# A minibinder against an Hsp90 activator homologue domain, edit by edit

The target was an Activator of Hsp90 ATPase homologue 1/2-like C-terminal domain-containing protein from Bacteroidota, possibly a single domain of it.

Target sequence: MSSATTNSKIIHATRQHVYEALTQKEALEFWLAPDQMTGKIHDFDLSVGGGYTMSLFYTDNSIKGKTSGNEDRYTSTFIELQPYEKVVHSITFQSEKKEFEEAMIMEVFLEEKGKDVTNVTIFFKNIPAGITPEDNEAGTKESLDKLARYLENNNRSASEKK

Starting design, a 79-residue minibinder: MSLLYFALLMAGADESTLRDARKVQRAATGGKDPESTIRELRRVIRELEEKKKRVKDKDDVNRALYFARMYLRKAQRAA

Modelled complex:
């Protein structure tokens, strides 16, 4: 079974702090966007059955977006919120392609591994056909690395620098 | 690239754009160390620069180059 080999990351933060980063608008805008882009969340509603719309923009304004408007957007619905343990998203893309008929499921699991240490696992279901396991592994690792940076560096930097 | 961004590209972009994005991502993440990552990214950048000379609409190639160059800078800082 190859799908779980890089979908997890040890993060030096409490489950409470990790959970906050999974459920706060500004955190989601940061770690769900690639480093090369800026995320903007619209219509944020933190409740089961609520959710948000994410827009991704290129950080360099000289780079034109191919999918500006609806195609640079996806909609996420929170279908499960278990504090300090689990968040599940149901994600839809505006596309007529058959591969996008089912919502993609993103499950995020938190497991305490020590004082101020949490193992975070991201598991995807219903990944559109054509996205390879290698694409999933690489992309998920980048998102987890960003989540770790948000939790480990931003909090320390904001606290220490100011 | 995040998986959600890759899915967005697949939902809205053509196959050539997706192929270029995948090539960049594999170069950025497939290496065992920063030095091998730098080599692969430079190779992909050269290929994309040559492609840019041949295509009429350069926007898709410029987006791929943007990602590749950002990844290259990241790898160089890690080396």
């Amino acid at each position: 079974m190859s799908s779980a080999t890089t979908n997890s990351k040890i993060i030096h933060a409490t489950r409470q702090h990790v959970y906050e980063a999974l459920t706060q608008k500004e955190a989601l805008e940061f770690w769900l966007a690639p480093d090369q882009m800026t995320g903007k969340i619209h219509d944020f509603d933190l409740s089961v059955g609520g959710g948000y719309t994410m827009s991704l923009f290129y950080t360099d304004n000289s780079i034109k977006g191919k999918t500006s408007g609806n195609e640079d957007r996806y909609t996420s619905t929170f279908i499960e919120l278990q504090p300090y343990e689990k968040v599940v998203h149901s994600i839809t893309f505006q596309s007529e392609k058959k591969e996008f008929e089912e919502a993609m499921i993103m499950e995020v699991f938190l497991e305490e591994k020590g004082k101020d240490v949490t193992n975070v696992t991201i598991f995807f279901k219903n990944i559109p056909a054509g996205i390879t396991p290698e694409d999933n592994e690489a992309g998920t690792k980048e998102s987890l690395d960003k989540l770790a940076r948000y939790l480990e560096n931003n909090n320390r930097s904001a606290s220490e620098k100011k | 690239m995040s998986l959600l961004y890759f899915a967005l590209l697949m939902a809205g972009a053509d196959e050539s754009t997706l192929r270029d994005a995948r090539k960049v991502q594999r170069a950025a993440t497939g290496g065992k160390d920063p030095e091998s990552t730098i080599r692969e990214l430079r190779r992909v950048i050269r290929e994309l620069e040559e492609k840019k000379k041949r295509v009429k609409d350069k926007d898709d190639v410029n987006r791929a180059l943007y990602f590749a160059r950002m990844y290259l800078r990241k790898a160089q800082r890690a080396a």

Nothing was measured in a laboratory: the structures were predicted, and each edit was judged by how a model rated the interface.

The starting design laid its N-terminal loop and helix 1 against a largely hydrophobic surface. Binder L3 and L4 met target F124, I131, Y74 and I91, while binder A7, L8, M10 and A11 covered the area around target F93 and F100. Helix 2 faced the target helix bearing D135, A138 and E142, and helix 4 rested on target Q36, Y58 and K64.

## G12E

Binder G12, in helix 1, only grazed target E71. Replacing it with glutamate was predicted to strengthen binding, and this variant became the current lead.

The new side chain made light contact with target K66 and R73. Elsewhere, binder F67 reached target P34 and binder D59 left target K64. The nearby positive charges may have suited a carboxylate, and glutamate also favors a helix more than glycine does, but such sparse contacts did not settle the cause.

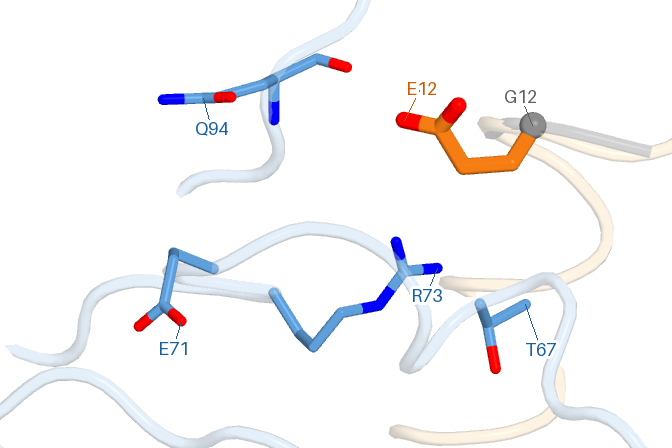
G12E, with the old residue in gray, the new side chain in orange, and target T67, E71, R73 and Q94 in blue. In every panel, a dashed line is a polar contact in that particular model; some don't hold up in repeat predictions, and the text doesn't count them.

## M10A + F67M + Q76E

Binder M10 lay against target E99, F100 and the stretch from P128 to I131. In helix 4, binder F67 touched target P34, Q36, M37 and Y58, while binder Q76 had no lasting partner. The variant came out ahead in the prediction, and all three edits were carried forward.

Binder A10 kept a backbone hydrogen bond to target K97 and contact with F100 and I131, and binder M67 retained target Q36 and Y58. Binder L3 exchanged target M104 and N136 for W31, L32 and M106. Less bulk may have let the N-terminal loop settle differently, though no single edit could be credited.

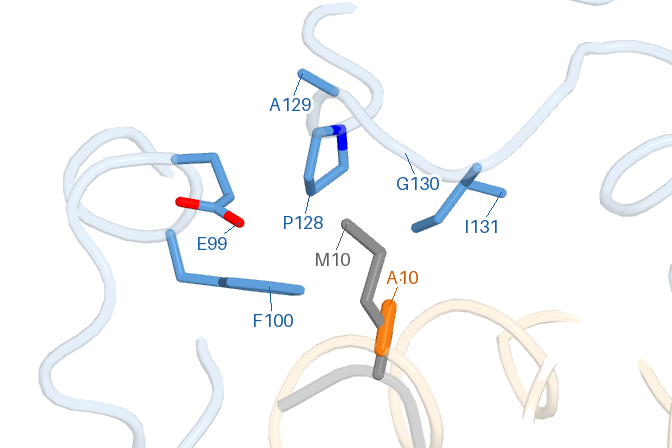
M10A beside target E99, F100 and P128 through I131.

## M1S + L18V

Binder M1 hydrogen-bonded through its backbone to target E142, and binder L18, in helix 2, brushed target G130. With both replaced, the design was more likely to bind, by the model, and became the current lead.

Binder S1 preserved the backbone bond, V18 had no steady contact, and S2 gained a hydrogen bond to the backbone of target L32. That bond may have secured the N-terminus, but the two edits were not tested separately.

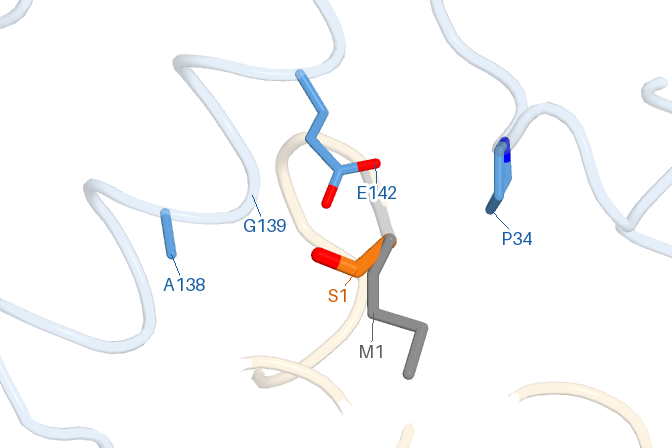
M1S near target P34, A138, G139 and E142.

## L3H + E12V + Y66F

Binder L3 sat among target W31, L32, M106, F124, T140 and S143, its backbone bonded to G139 and S143. Binder E12 now lay near the like charge of target D72. Binder Y66 touched target Q36, Y58, D60 and I63 and bonded to the Q36 backbone. These edits were predicted to weaken binding greatly.

Binder H3 hydrogen-bonded to target S143 but lost W31 and L32. Binder F66 kept the packing without the hydrogen bond, and V12 skimmed target Q94 and K97. A polar ring in a hydrophobic pocket, together with the missing hydroxyl, plausibly outweighed any relief of charge repulsion.

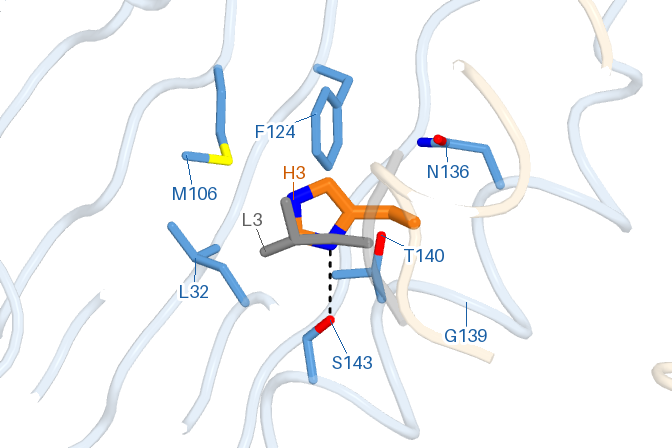
L3H among target L32, M106, F124, T140 and S143.

## Y71A

Binder Y71, in helix 4, leaned on target Q36 and E142 and hydrogen-bonded to the latter. Cutting it back to alanine left the variant far behind in the prediction.

Alanine scarcely reached target Q36, and binder Q25 also lost its bond to target E142. This lone edit suggested that the tyrosine both bridged two parts of the target and supported a polar network around the glutamate.

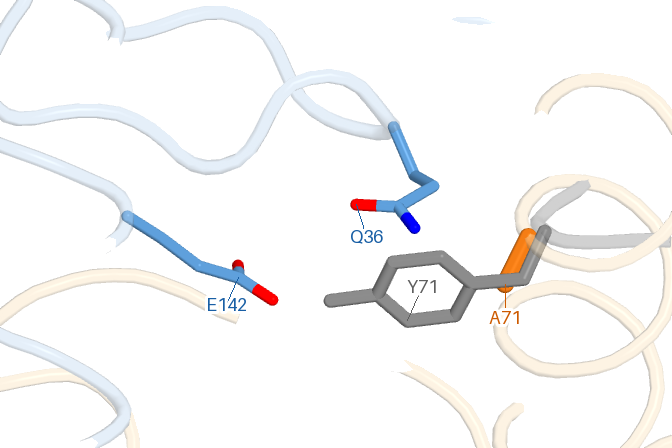
Y71A with target Q36 and E142.

## Q25D

From helix 2, binder Q25 contacted target A138 and hydrogen-bonded to E142. Aspartate here made the design much less likely to bind, by the model.

The edit replaced a hydrogen-bond donor with a negative charge beside target E142, so repulsion and the lost bond were the likely causes. Farther away, binder L3 slipped off target W31 and L32.

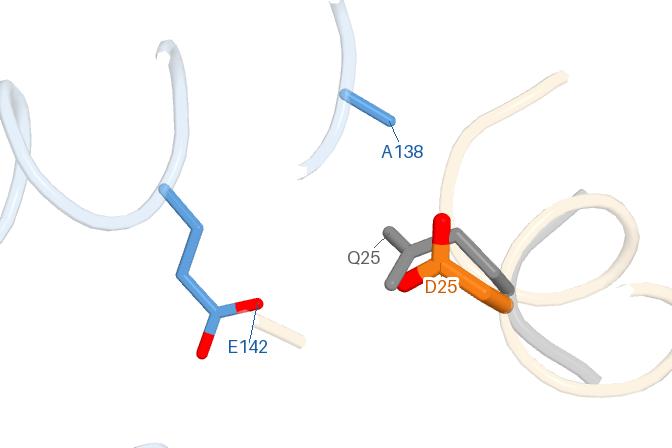
Q25D next to target A138 and E142.

## A11D + R63N

Binder A11 nestled against target F93 and F100, with a backbone bond to S95. Binder R63 lay on target Y58 and bonded to the K64 backbone. Predicted binding fell sharply with this pair of edits.

The model could not place the binder reliably, so no new contacts could be read. Burying aspartate against aromatic rings would be costly, and asparagine lacks the reach of arginine; either might have been responsible.

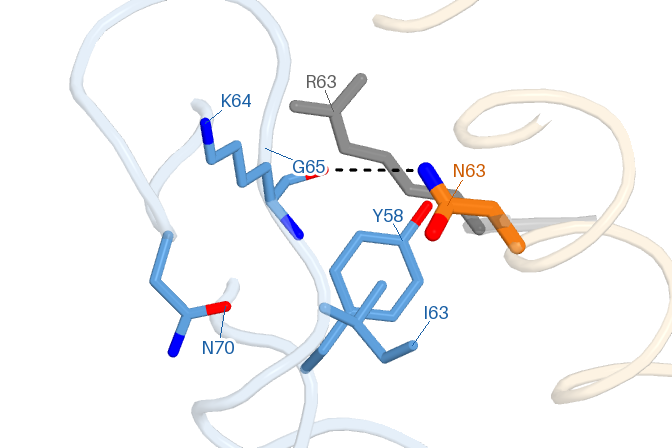
R63N with target Y58, I63, K64, G65 and N70.

## L3Q + A10V

Binder L3 filled the pocket lined by target W31, L32, M106 and F124, and binder A10 touched target F100 and I131. The prediction put this variant far below the current lead.

Binder Q3 bonded to target S143 but gave up W31, L32 and M106, while binder L4 lost target M104 and F124. Binder V10 kept the alanine's partners and added target G130. The amide's hydrogen bond seemed a poor trade for nonpolar packing, although valine may have shared the blame.

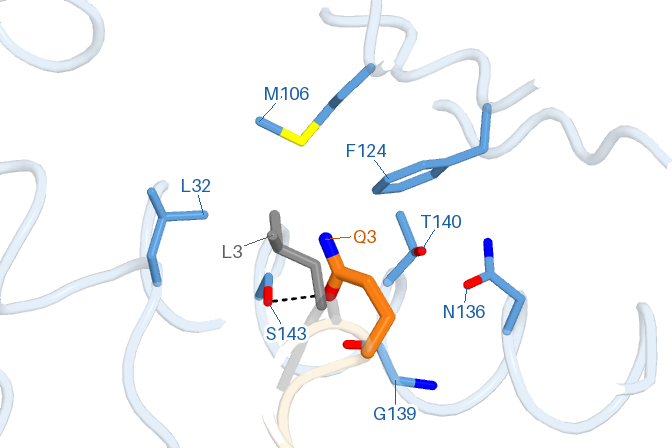
L3Q among target L32, M106, F124, N136 and S143.

## L3P + A10W + D59N

This variant changed the binder's pocket residue L3, its A10 beside target F100 and I131, and its D59, which touched target K64. A large loss of binding was predicted.

Binder P3 stayed on target F124 but lost W31, L32, M106 and the backbone bonds to G139 and S143. Binder W10 added target G130, N59 had no stable partner, and R63 lost its bond to target K64. Proline has no backbone NH and restricts the chain, which probably hurt the loop, though its share was not isolated.

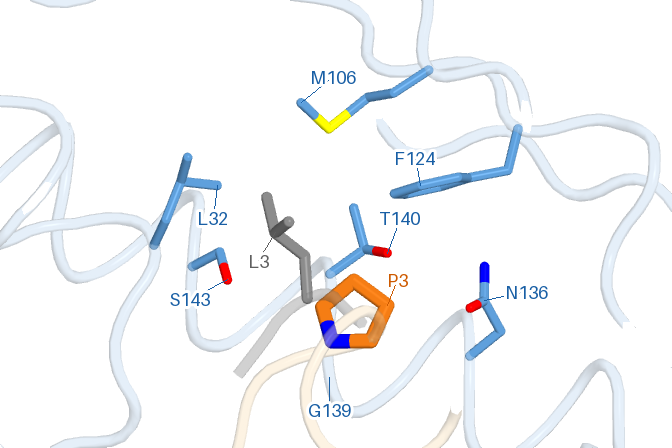
L3P with target L32, M106, F124, G139 and S143.

## S2P + L8H + R26K

Binder S2 bonded to the backbone of target L32 and touched P34. Binder L8 contacted target D72, R73 and F93, and binder R26 formed a salt bridge with target E134. Together, the replacements came out far behind in the prediction.

No dependable binding geometry emerged. Proline removed the serine hydroxyl and histidine made a hydrophobic position more polar. Both were likelier culprits than the charge-preserving lysine, on chemical grounds alone.

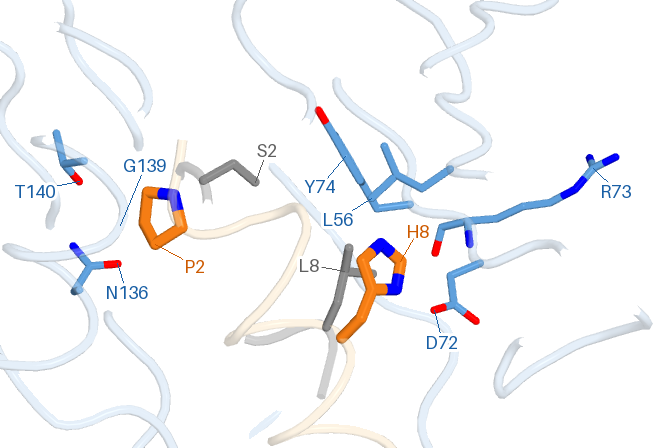
L8H and S2P with target L56, D72, R73, Y74, N136, G139 and T140.

## L3F + M70Y

Aromatic rings replaced binder L3, in the pocket by target F124, and binder M70, which rested on target Q36. By the model, the result was far less likely to bind.

Binder F3 touched target L32, I91, M106 and F124 but lacked the backbone bonds to G139 and S143. Binder L4 shifted from target I91 and M104 to M54 and L56, and Y70 added target D35. The ring at position 3 may have displaced the loop, suggesting that hydrophobicity alone was not enough.

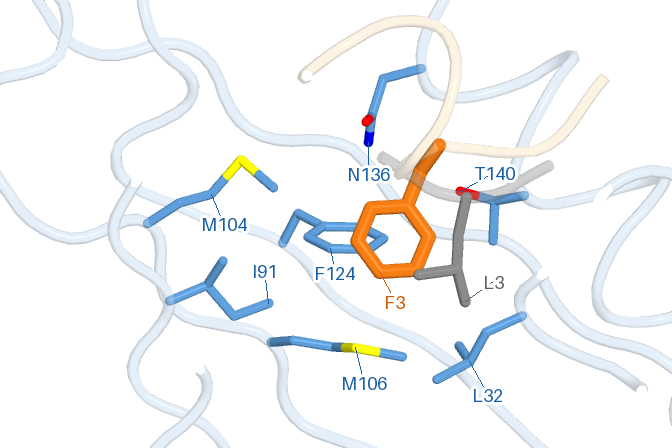
L3F among target L32, I91, M104, M106 and F124.

## Y5F + Y66M

Binder Y5 made only glancing contact with target P34 and M37, whereas binder Y66 lay among target Q36, Y58, D60 and I63. Changing both tyrosines was predicted to weaken binding severely.

The binder's position became too uncertain to interpret. Losing the ring at position 66 and its bond to the target Q36 backbone was one possible cause, but the hydroxyl at position 5 could also have mattered.

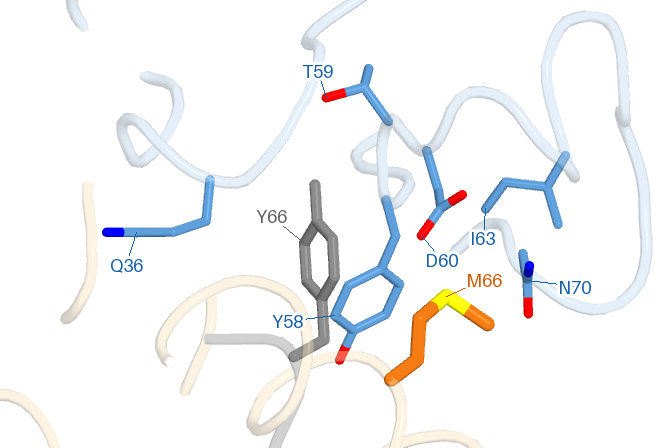
Y66M near target Q36, Y58, D60 and I63.

## L4V + A10L + R26V

Binder L4 contacted target Y74, I91, M104 and F124, binder A10 met target F100 and I131, and binder R26 paired with target E134. In the prediction, this variant trailed the current lead by a wide margin.

Binder V4 kept target Y74 and I91 and gained F93, but no longer reached M104 or F124. Binder L10 found no new partners, V26 lost the salt bridge, and S1 and S2 rearranged their hydrogen bonds. Shallower packing and the missing charge pair may both have contributed.

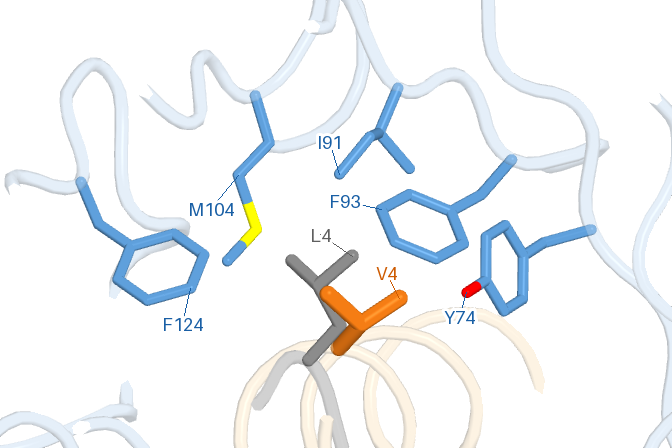
L4V among target Y74, I91, F93, M104 and F124.

## L3M + M67E + M70L

Alongside the binder's pocket residue L3, this variant altered binder M67, which touched target Q36 and Y58, and binder M70, also on target Q36. Modelled binding was much weaker.

Of the leucine's partners, binder M3 retained only target F124. Binder E67 hydrogen-bonded to target Q36 and Y58, and L70 stayed on target Q36, but binder Y66 lost its bond to that residue. Unbranched methionine may have fitted the pocket poorly, and the new polar bonds did not rescue the combination.

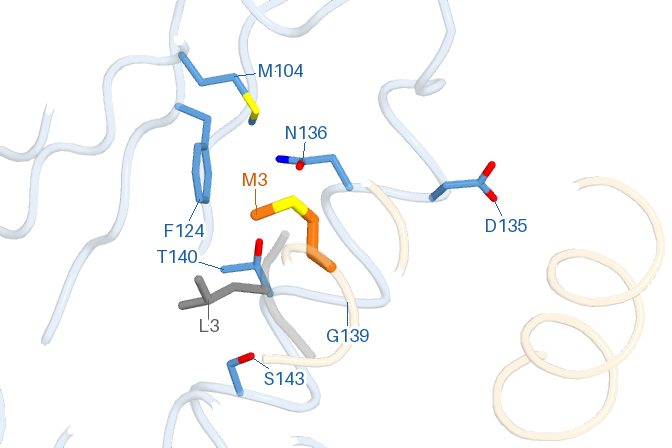
L3M with target M104, F124, G139, T140 and S143.

## R63Y

Binder R63 stretched across target Y58 to hydrogen-bond with the K64 backbone. Tyrosine in its place was enough to make binding far less likely, by the model.

The prediction gave no trustworthy arrangement of the two proteins. A rigid, neutral ring presumably could not reproduce the way a long, flexible arginine reached the target loop.

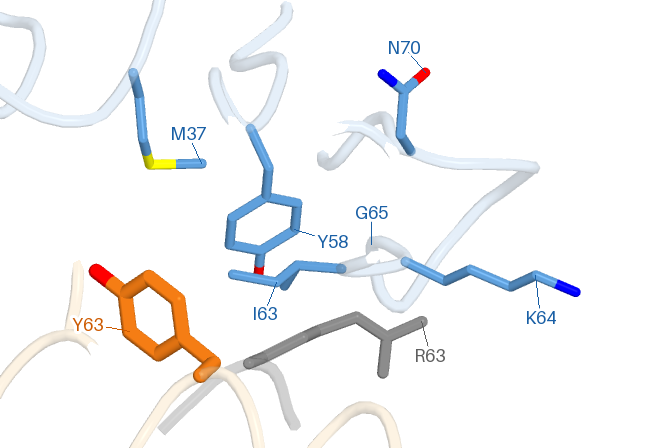
R63Y beside target M37, Y58, I63 and K64.

## Y5F + R22Y

Binder Y5 lightly touched target P34 and M37, and binder R22, in helix 2, formed a salt bridge with target D135. The edited design fell far behind in the prediction.

Binder F5 settled against target P34, M37 and L56. Binder Y22 bonded to the backbone of target G130 and still touched D135, but without the salt bridge. Binder F6 also left target D135, and Q25 lost its bond to target E142. A looser hold on the acidic helix was a plausible cause, though Y5F could not be cleared.

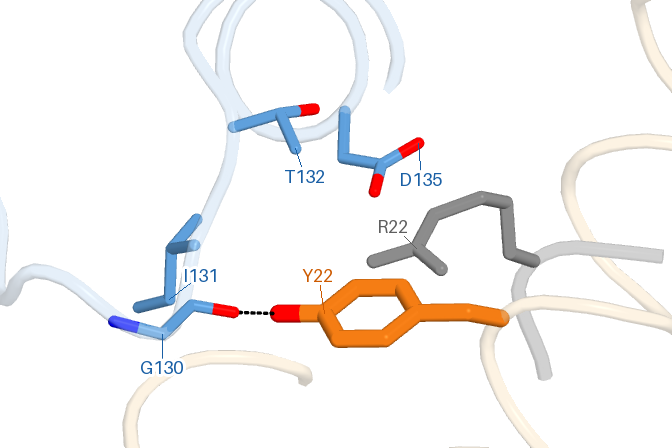
R22Y near target G130, I131, T132 and D135.

## A10V + R22K

Binder A10, against target F100 and I131, grew to valine, while binder R22, paired with target D135, became lysine. These edits were predicted to weaken binding greatly.

Binder V10 kept the same partners, and K22 preserved the salt bridge while adding a bond to the target G130 backbone, so local contacts did not explain the result. Binder S2 lost target P34, and binder L3 lost target W31 and L32, hinting at a shift in how the whole binder sat.

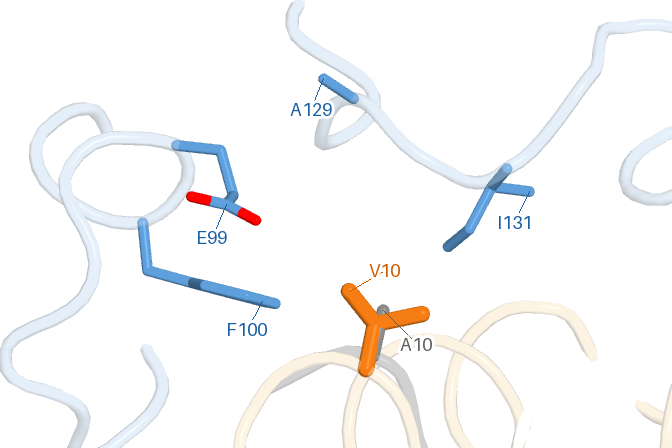
A10V with target E99, F100, A129 and I131.

## The final design: M1S + M10A + G12E + L18V + F67M + Q76E

The best design was the third variant, which carried these six edits. It came out far ahead of the starting design in the prediction, with a confidently modelled interface.

Final sequence: SSLLYFALLAAEADESTVRDARKVQRAATGGKDPESTIRELRRVIRELEEKKKRVKDKDDVNRALYMARMYLRKAERAA

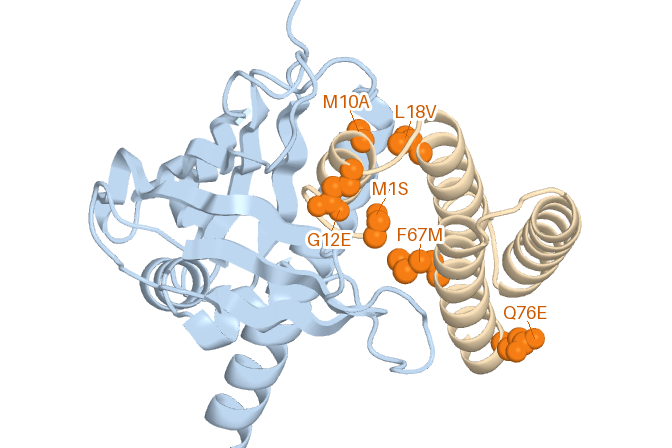
The final complex, with the target in pale blue, the binder in pale orange and the side chains that differ from the start as orange spheres.

## What the predictions favored

At the center of the interface, the predictions favored leucines at binder positions 3 and 4. The first fitted among target W31, L32, M106 and F124 with its backbone bonded to G139 and S143, and the second reached target Y74, I91 and M104. Polar residues, proline, phenylalanine and methionine at position 3 all appeared in losing variants, though always with other edits. With the same caveat, the model preferred serines at binder positions 1 and 2, leucine at 8, and small alanines at 10 and 11 beside target F100.

Along the target's acidic helix, it favored positive charges and hydrogen-bond donors: binder R22 and R26 for target D135 and E134, and binder Q25 and Y71 for target E142. Around target Q36, Y58 and K64, it favored binder R63 and Y66, each combining packing with a bond to the target backbone. Single edits gave the clearest evidence for keeping binder Q25, R63 and Y71.

The predictions argued against placing an acid beside target E142, adding bulk at binder position 10, or removing the donors around the hydrophobic center. New contacts elsewhere, such as those binder Y5 repeatedly gained with target P34 and M37, did not make up for disturbing these positions.